Substitutions in a minibinder designed against a globin domain

The target was a globin domain-containing protein from Cytophagales.

Target sequence: MTERQILLVKNSWSYVVINSQEAGELFYNRLFEVAPAVRSMFKHDQKEQARKLMNMVTLIVTKLQKLDDIMNEIKQLAQRHGKYGAQPQHYKVVGECLLWTLEQGLGDKWNDELQEAWTTVYITLSAAMIKGQLAAA

Starting minibinder sequence: PEPLSPEEMQEEFDKAEDMMDAFEEKYGFGFEDFGEDDGEDELEAQAEYIKAFLKKSALVNMAIQ

Predicted starting complex, target first:
Amino acid sequence: MTERQILLVKNSWSYVVINSQEAGELFYNRLFEVAPAVRSMFKHDQKEQARKLMNMVTLIVTKLQKLDDIMNEIKQLAQRHGKYGAQPQHYKVVGECLLWTLEQGLGDKWNDELQEAWTTVYITLSAAMIKGQLAAA
Amino acid sequence: PEPLSPEEMQEEFDKAEDMMDAFEEKYGFGFEDFGEDDGEDELEAQAEYIKAFLKKSALVNMAIQ
């Protein structure tokens, strides 16, 4: 990620986090709208799931300057835990729901440059998961 | 590479959720870690939390397929 992309992500997230519980619930509403059958997989209520999402994204945003370090740890952890068959297409739905949620929360502030920056974050993290599992072979 | 059964997918999903719960119990809610408490132990634990979420995400997509 470029320094500009890091600043764009941090700045946009600072705006979204003002209403973090609502943003997290928008994500899960969207997820369950596009994939109703997966609702039963989640044992925690939606308020708790929203909080976990917001904590996870905030953690990523806080550590963007160390994204390479986090990515390397994720690869090693995925390598140790064995394969469950994750492939790039298996991150598509959640990634699209996340970007959609950011677009709703940012409104007129959302643009192609922000979309590219947030997509880069998500792809970098999901690629670490996939590469870690491939290395376990 | 064997595809997971629906039951196996649910088991792996629950394990990832339990990991996130354990992290939150140990470190609390809210990652207001702008103060750069950058011990290697915290970095690894933070990566574990992110990994657990990403595992749940992949399992959700697999269940749709």

Every structure and binding outcome described here was predicted by computation, and none was measured.

1. With E24T, K56F and S57D, the modelled interface deteriorated, and the starting design remained the parent sequence. The mutant could not be placed reliably on the target. In the parent, binder Glu24 formed salt bridges with target Arg51 and Lys52, Lys56 hydrogen-bonded to target Gln49, and Ser57 lay against target Val94. Losing those polar bonds, or putting a charge beside a valine, may have been responsible.

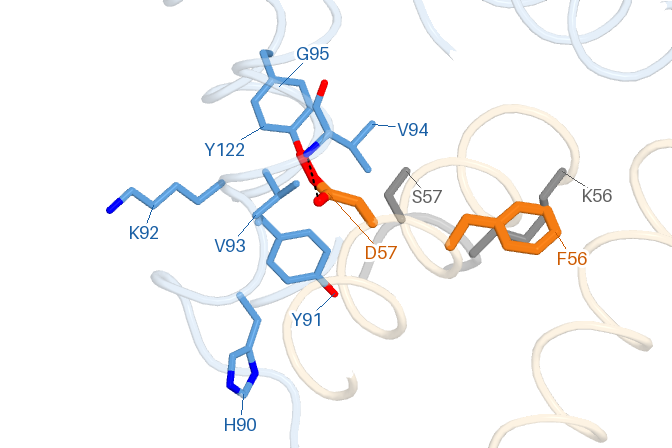
S57D and K56F with target residues including Tyr91, Val93 and Val94; old side chains are gray, new ones orange and target residues blue. In every panel, a dashed line is a polar contact in that particular model; the discussion ignores those that don't recur across predictions.

2. L54E and L59K were predicted to be severely damaging and were discarded. No dependable binding mode emerged. Binder Leu54 had rested among target Tyr91, Leu125 and Met129, whereas binder Leu59 only grazed the target. The cost of burying a carboxylate in that hydrophobic site was the likelier explanation.

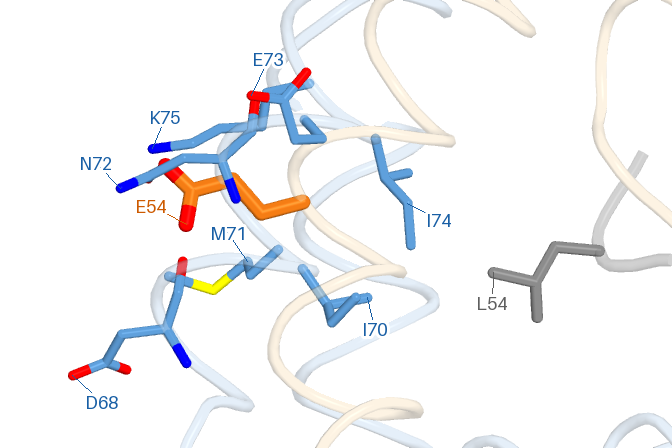
L54E, overlaid on the parent's pose, with target residues including Ile70, Glu73 and Ile74.

3. Predicted affinity decreased sharply with Y49S and F53Y, so neither was kept. Binder Tyr49 had covered target Asn55, Met56 and Leu59, and Phe53 had met target Leu53 and Met56. The mutant's position was uncertain, but serine presumably left much of this surface uncovered, while tyrosine brought a hydroxyl to nonpolar neighbours.

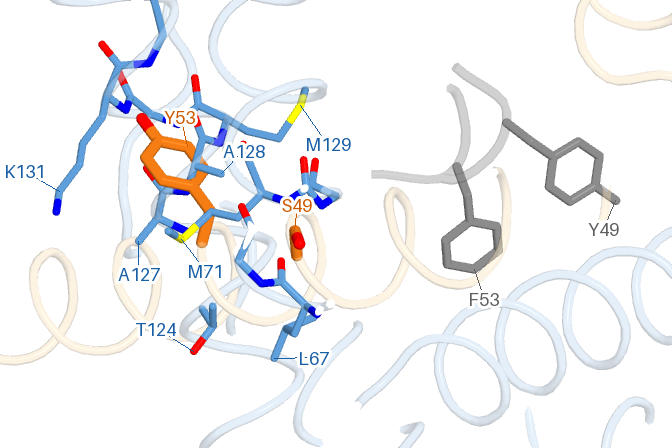
Y49S and F53Y, overlaid on the parent's pose, with target residues including Leu67, Ile70 and Met129.

4. E44R and F53L also caused a large deterioration of the modelled interface and were rejected. Arginine should have relieved the repulsion between binder Glu44 and target Glu73, yet no credible complex was obtained. Leucine may have been a poor replacement for the Phe53 ring against target Leu53 and Met56, although the substitutions were not tested separately.

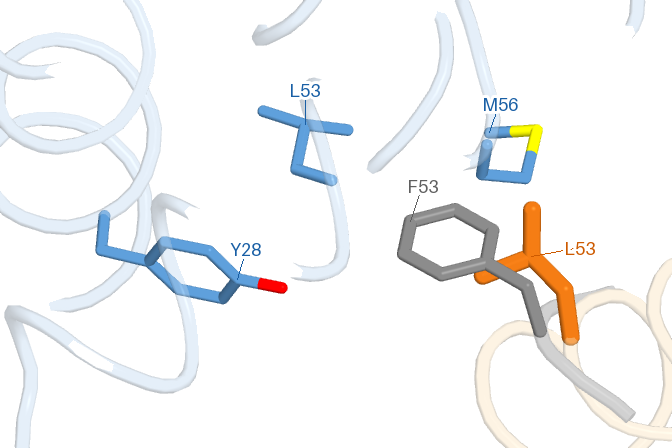
F53L, overlaid on the parent's pose, with target Tyr28, Leu53 and Met56.

5. K51M, S57A and N61Q increased predicted affinity, and this mutant became the parent sequence. Binder Met51 gave up lysine's hydrogen bond to target His81 but still touched Ile74, Leu77, His81 and Met129, a largely nonpolar site that plausibly preferred an uncharged chain. Binder Ala57 contacted target Tyr91 as well as Val94. Binder Gln61 hydrogen-bonded to the backbone of target Val93, where asparagine had bonded to that of Gln89 and His90. Any of these changes could have contributed.

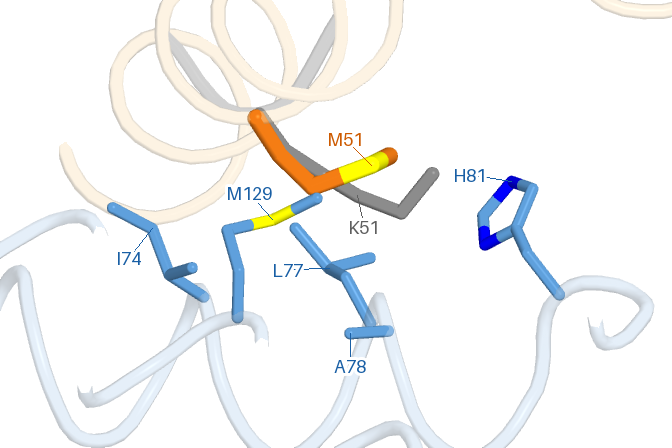
K51M with target Ile74, Leu77, Ala78, His81 and Met129.

6. D37Q and V60I were predicted to be tolerated, without a gain that warranted replacing the parent. Binder Ile60 retained valine's contacts with target Val38 and Phe42 and also reached Leu31 and Val94. In the binder's loop, however, Gln37 forfeited the salt bridge to target Lys66. The two effects may have cancelled.

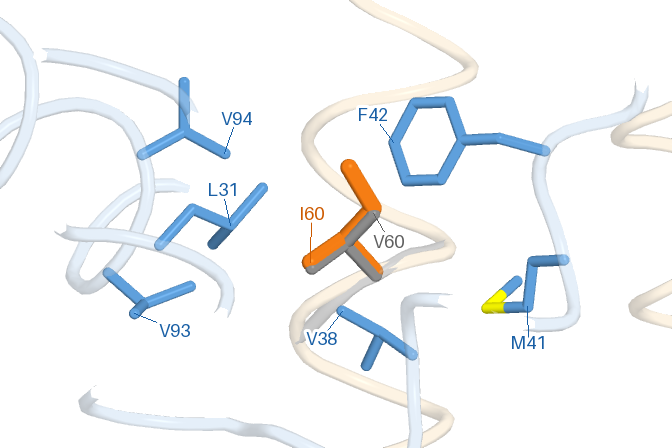
V60I with target residues including Leu31, Val38, Phe42 and Val94.

7. The modelled interface was essentially unchanged by E36D and Y49F, and the parent stood. Binder Glu36 had only brushed target Lys63, so little was at stake there. Binder Phe49 stayed against target Met56 but lost the hydrogen bond to the backbone of target Lys52 and the contact with target Leu59. The tyrosine hydroxyl therefore appeared dispensable.

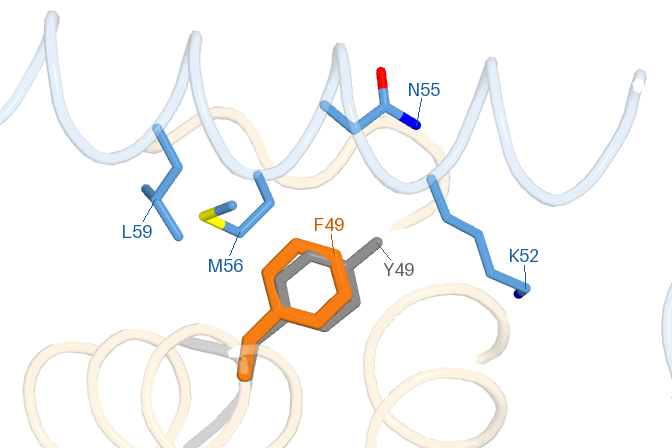
Y49F with target Lys52, Asn55, Met56 and Leu59.

8. E24Y, F34L and V60I left predicted affinity about level and were not adopted. Binder Ile60 again extended to target Leu31 and Val94. Binder Tyr24 exchanged salt bridges with target Arg51 and Lys52 for contacts with Lys52 and Asn55, and binder Leu34 largely withdrew from the target surface at Leu59 and Thr62. These losses may have offset a better fit at position 60.

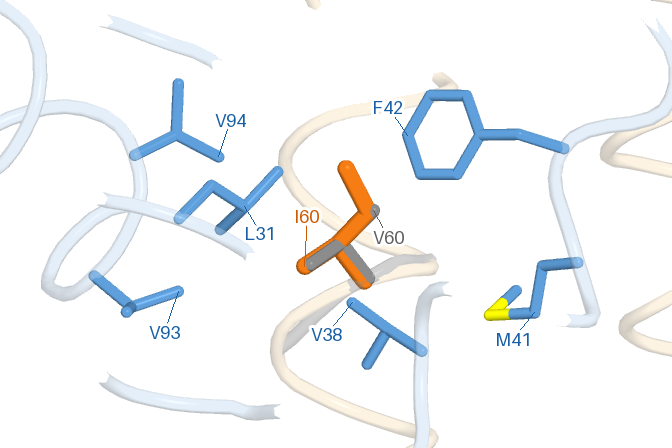
V60I with target residues including Leu31, Met41, Phe42 and Val94.

9. The combination of E2P, K55M and V60I was predicted to be advantageous and was carried forward. Binder position 2 had no persistent target contact before or after, and Met55 lay against target Tyr84, as lysine had. Binder Ile60 once more spanned target Leu31, Val38, Phe42 and Val94, this time with no interacting loop residue sacrificed. Fuller occupation of that hydrophobic pocket was a plausible cause, but V60I was never tested alone.

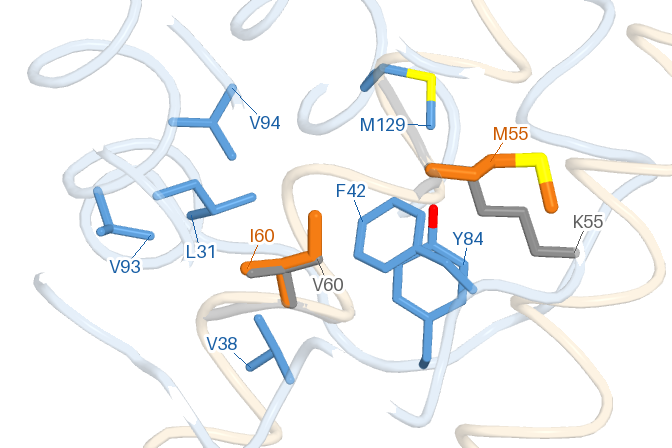
V60I and K55M with target residues including Leu31, Phe42, Tyr84 and Val94.

10. E17L, A57Y and A58V greatly decreased predicted affinity and were dropped. The complex could not be modelled with confidence. Binder Glu17 had hydrogen-bonded to target Gln49 and the backbone of Lys43, which a leucine side chain cannot do. Binder Ala57 and Ala58 had both sat against target Tyr91, where larger side chains may have lacked room.

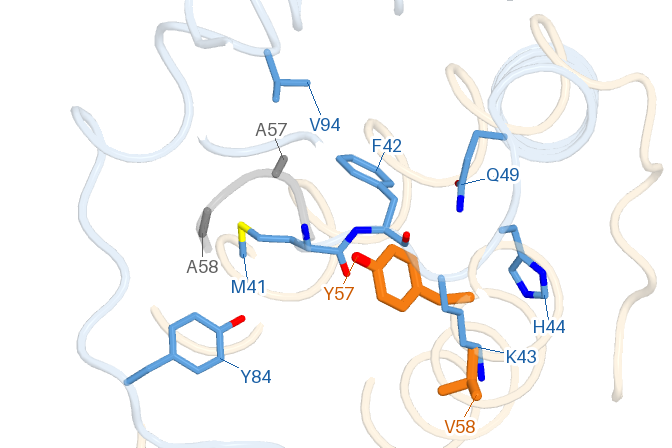
A57Y and A58V, overlaid on the parent's pose, with target residues including Phe42, Tyr84 and Val94.

11. After Q10N and K56Y the modelled interface deteriorated, and the parent was retained. The shorter Asn10 of the binder no longer hydrogen-bonded to the backbone of target Met41. Binder Tyr56 met target Phe42 but gave up the bond to Gln49. The new aromatic contact apparently did not compensate for the lost polar ones.

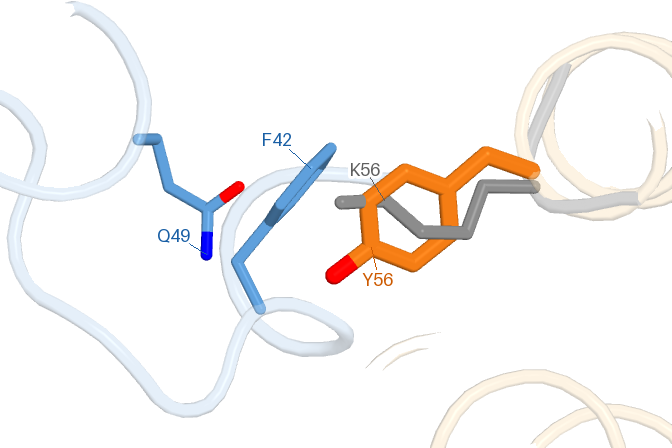
K56Y with target Phe42 and Gln49.

12. With D38L and Q46F the modelled interface improved, giving a new parent sequence. In the binder's loop, Asp38 had lacked a stable partner in the parent, whereas Leu38 lay along target Lys63 and Lys66. On the second helix, Gln46 had touched only target Leu59, but Phe46 also reached target Ile60, Lys63 and Ile70. Both probably buried more nonpolar surface, including the hydrocarbon portions of the lysines, though their shares could not be separated.

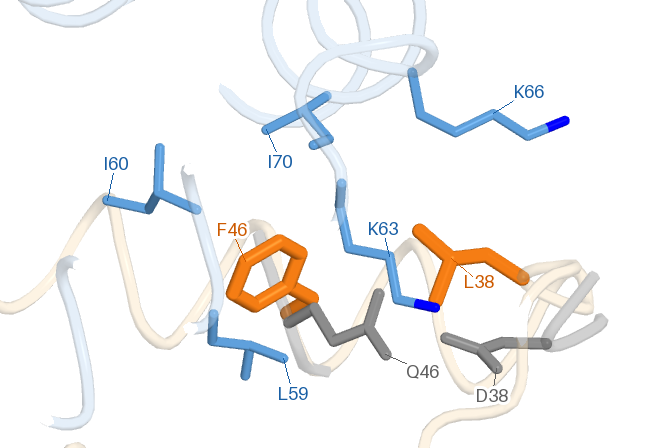
Q46F and D38L with target Leu59, Ile60, Lys63, Lys66 and Ile70.

13. Y49F, I60T and I64K were predicted to be highly damaging and were set aside. The mutant had no well-defined placement. Since Y49F had been tolerated in mutant 7, suspicion fell on the other substitutions. Threonine brought a hydroxyl to the pocket around target Leu31 and Phe42, and lysine put a charge where binder Ile64 had met target Ala35 and Val93.

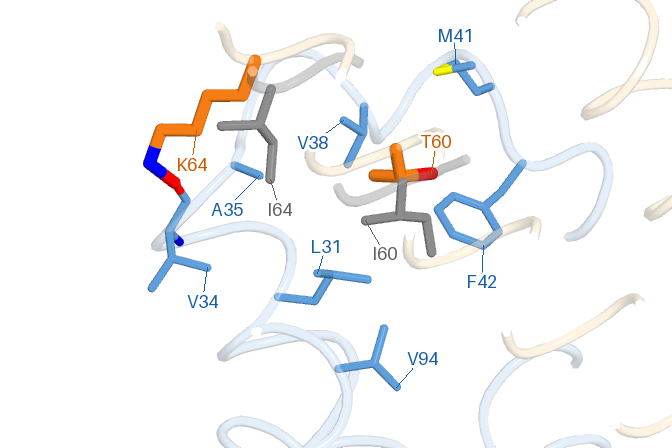
I60T and I64K with target residues including Leu31, Ala35, Val38 and Phe42.

14. Predicted affinity decreased with D21R, F23H and G35S, none of which was kept. Binder Asp21 had formed salt bridges with target Lys43 and Lys52. Arginine paired with target Glu48 instead, but placed a positive charge near Lys52. Binder His23 lost phenylalanine's contact with target Leu59, while Ser35 preserved the backbone hydrogen bond to target Lys63. The first two substitutions were thus the more probable causes.

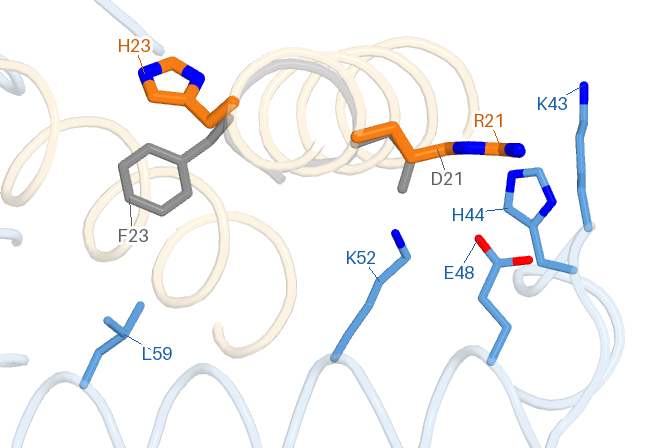
D21R and F23H with target Lys43, His44, Glu48, Lys52 and Leu59.

15. The modelled interface deteriorated markedly with E12D, L43M and A57M, leaving the parent in place. Binder Asp12 lost glutamate's salt bridge to target Lys83 and its hydrogen bond to Tyr84. Binder Met43 and Met57 kept their predecessors' partners, but binder Phe53 and Ile60 both lost contact with target Val94. The bulkier Met57 may have displaced them, although the contacts did not fully account for so large a decline.

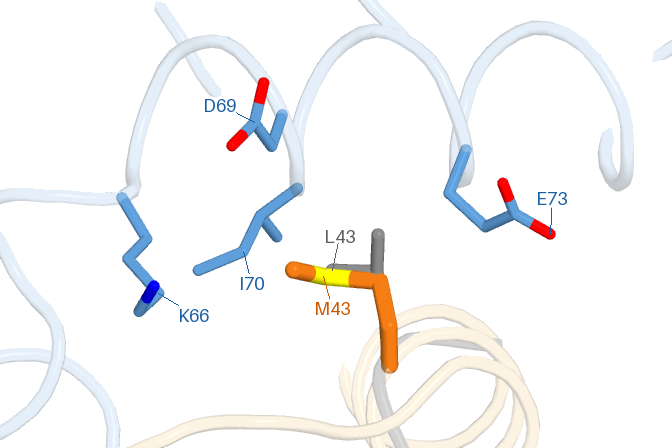
L43M with target Lys66, Asp69, Ile70 and Glu73.

16. E12N and F46Y were predicted to be damaging and were not retained. Binder Asn12 made no lasting target contact, abandoning Lys83 and Tyr84. Binder Tyr46 still touched target Leu59 and Lys63 but no longer reached Ile60 or Ile70, perhaps because its hydroxyl was ill suited to the isoleucines. Either loss could have explained the result.

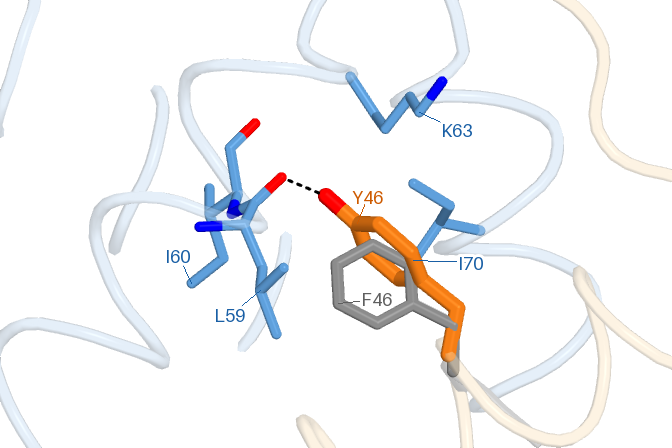
F46Y with target Leu59, Ile60, Lys63 and Ile70.

17. M20Y, L54T and A58L lowered predicted affinity, so the parent was unchanged. Binder Tyr20 gained a hydrogen bond to the backbone of target Lys52, and Leu58 added contacts with target Tyr84, Ala86 and His90. Binder Thr54, however, fell short of target Ile74 and Ser126, which leucine had reached. Poorer filling of that site, or crowding at position 58, may have outweighed the added contacts.

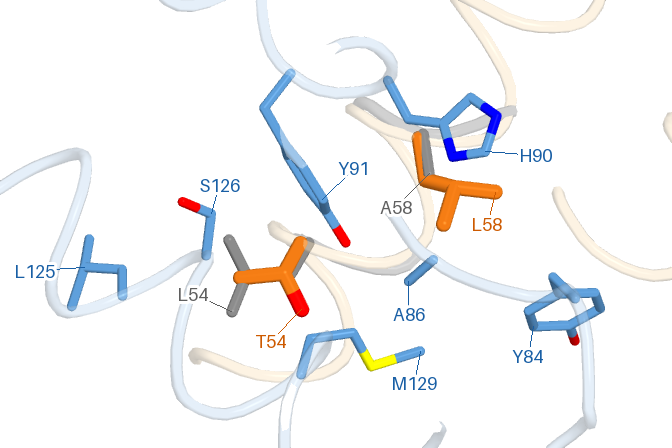
L54T and A58L with target residues including Tyr84, Tyr91, Leu125 and Met129.

18. With F34K, F53M and Q61N, the modelled interface deteriorated and the mutant was rejected. Binder Lys34 lost phenylalanine's contact with target Leu59 and scarcely met Lys63. Binder Met53 kept target Met56 but lost Leu53 and Val94, and binder Asn61 bonded to the backbone of target Gln89 in place of Val93. Removing the aromatic rings probably reduced hydrophobic burial, though the reversion at position 61 may also have mattered.

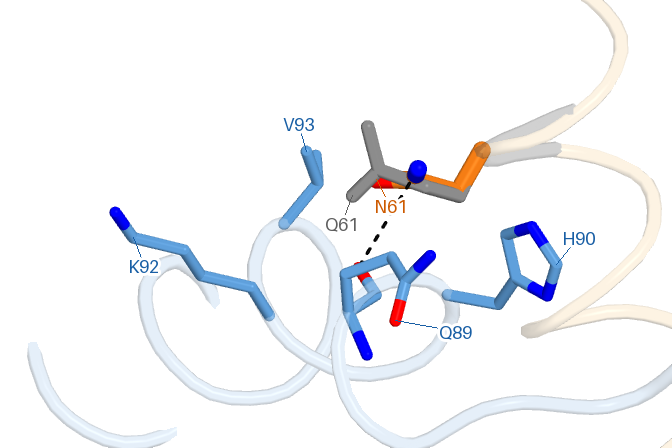
Q61N with target Gln89, His90, Lys92 and Val93.

Mutant 12 was the best design overall. It carried E2P, D38L, Q46F, K51M, K55M, S57A, V60I and N61Q, and its confidently modelled interface was greatly improved over that of the starting design.

Final minibinder sequence: PPPLSPEEMQEEFDKAEDMMDAFEEKYGFGFEDFGEDLGEDELEAFAEYIMAFLMKAALIQMAIQ

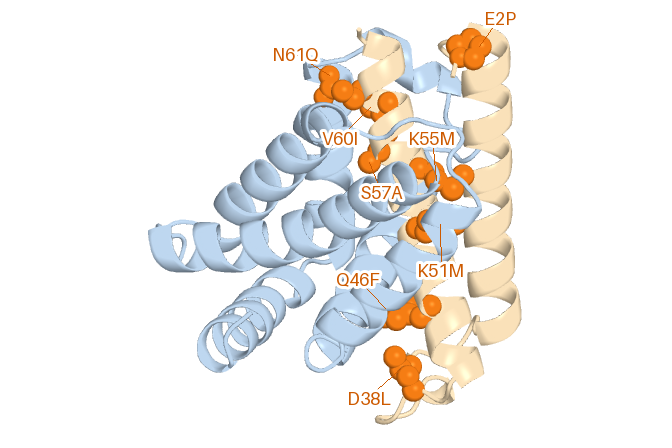
The whole final complex, with the target in pale blue, the binder in pale orange and side chains that differ from the start as orange spheres.

The predictions favored a binder whose second helix presented a closely fitted hydrophobic face. That meant phenylalanine at position 46 against target Leu59, Ile60 and Ile70; methionine at 51 by target Leu77 and His81; phenylalanine at 53 against target Leu53 and Met56; and leucine at 54 among target Tyr91, Leu125 and Met129. Isoleucine suited position 60, by target Leu31 and Phe42, and position 64, by target Ala35 and Val93. Alanine was preferred at 57 and 58 beside target Tyr91, and either tyrosine or phenylalanine served at 49. Nonpolar residues at loop positions 34 and 38 extended this face toward target Lys63.

Around that core, the predictions favored polar binder residues with the right reach and charge: Gln10 and Gln61 for the target backbone, Glu12 for target Lys83 and Tyr84, Glu17 for target Gln49, and Asp21 for target Lys43 and Lys52. They argued against charges or hydroxyls in the hydrophobic pockets, enlargement at 57 or 58, aromatic replacement of binder Lys56, and shortening of the polar side chains at 10 and 12. Because every mutant combined substitutions, these preferences remained inferences about individual positions.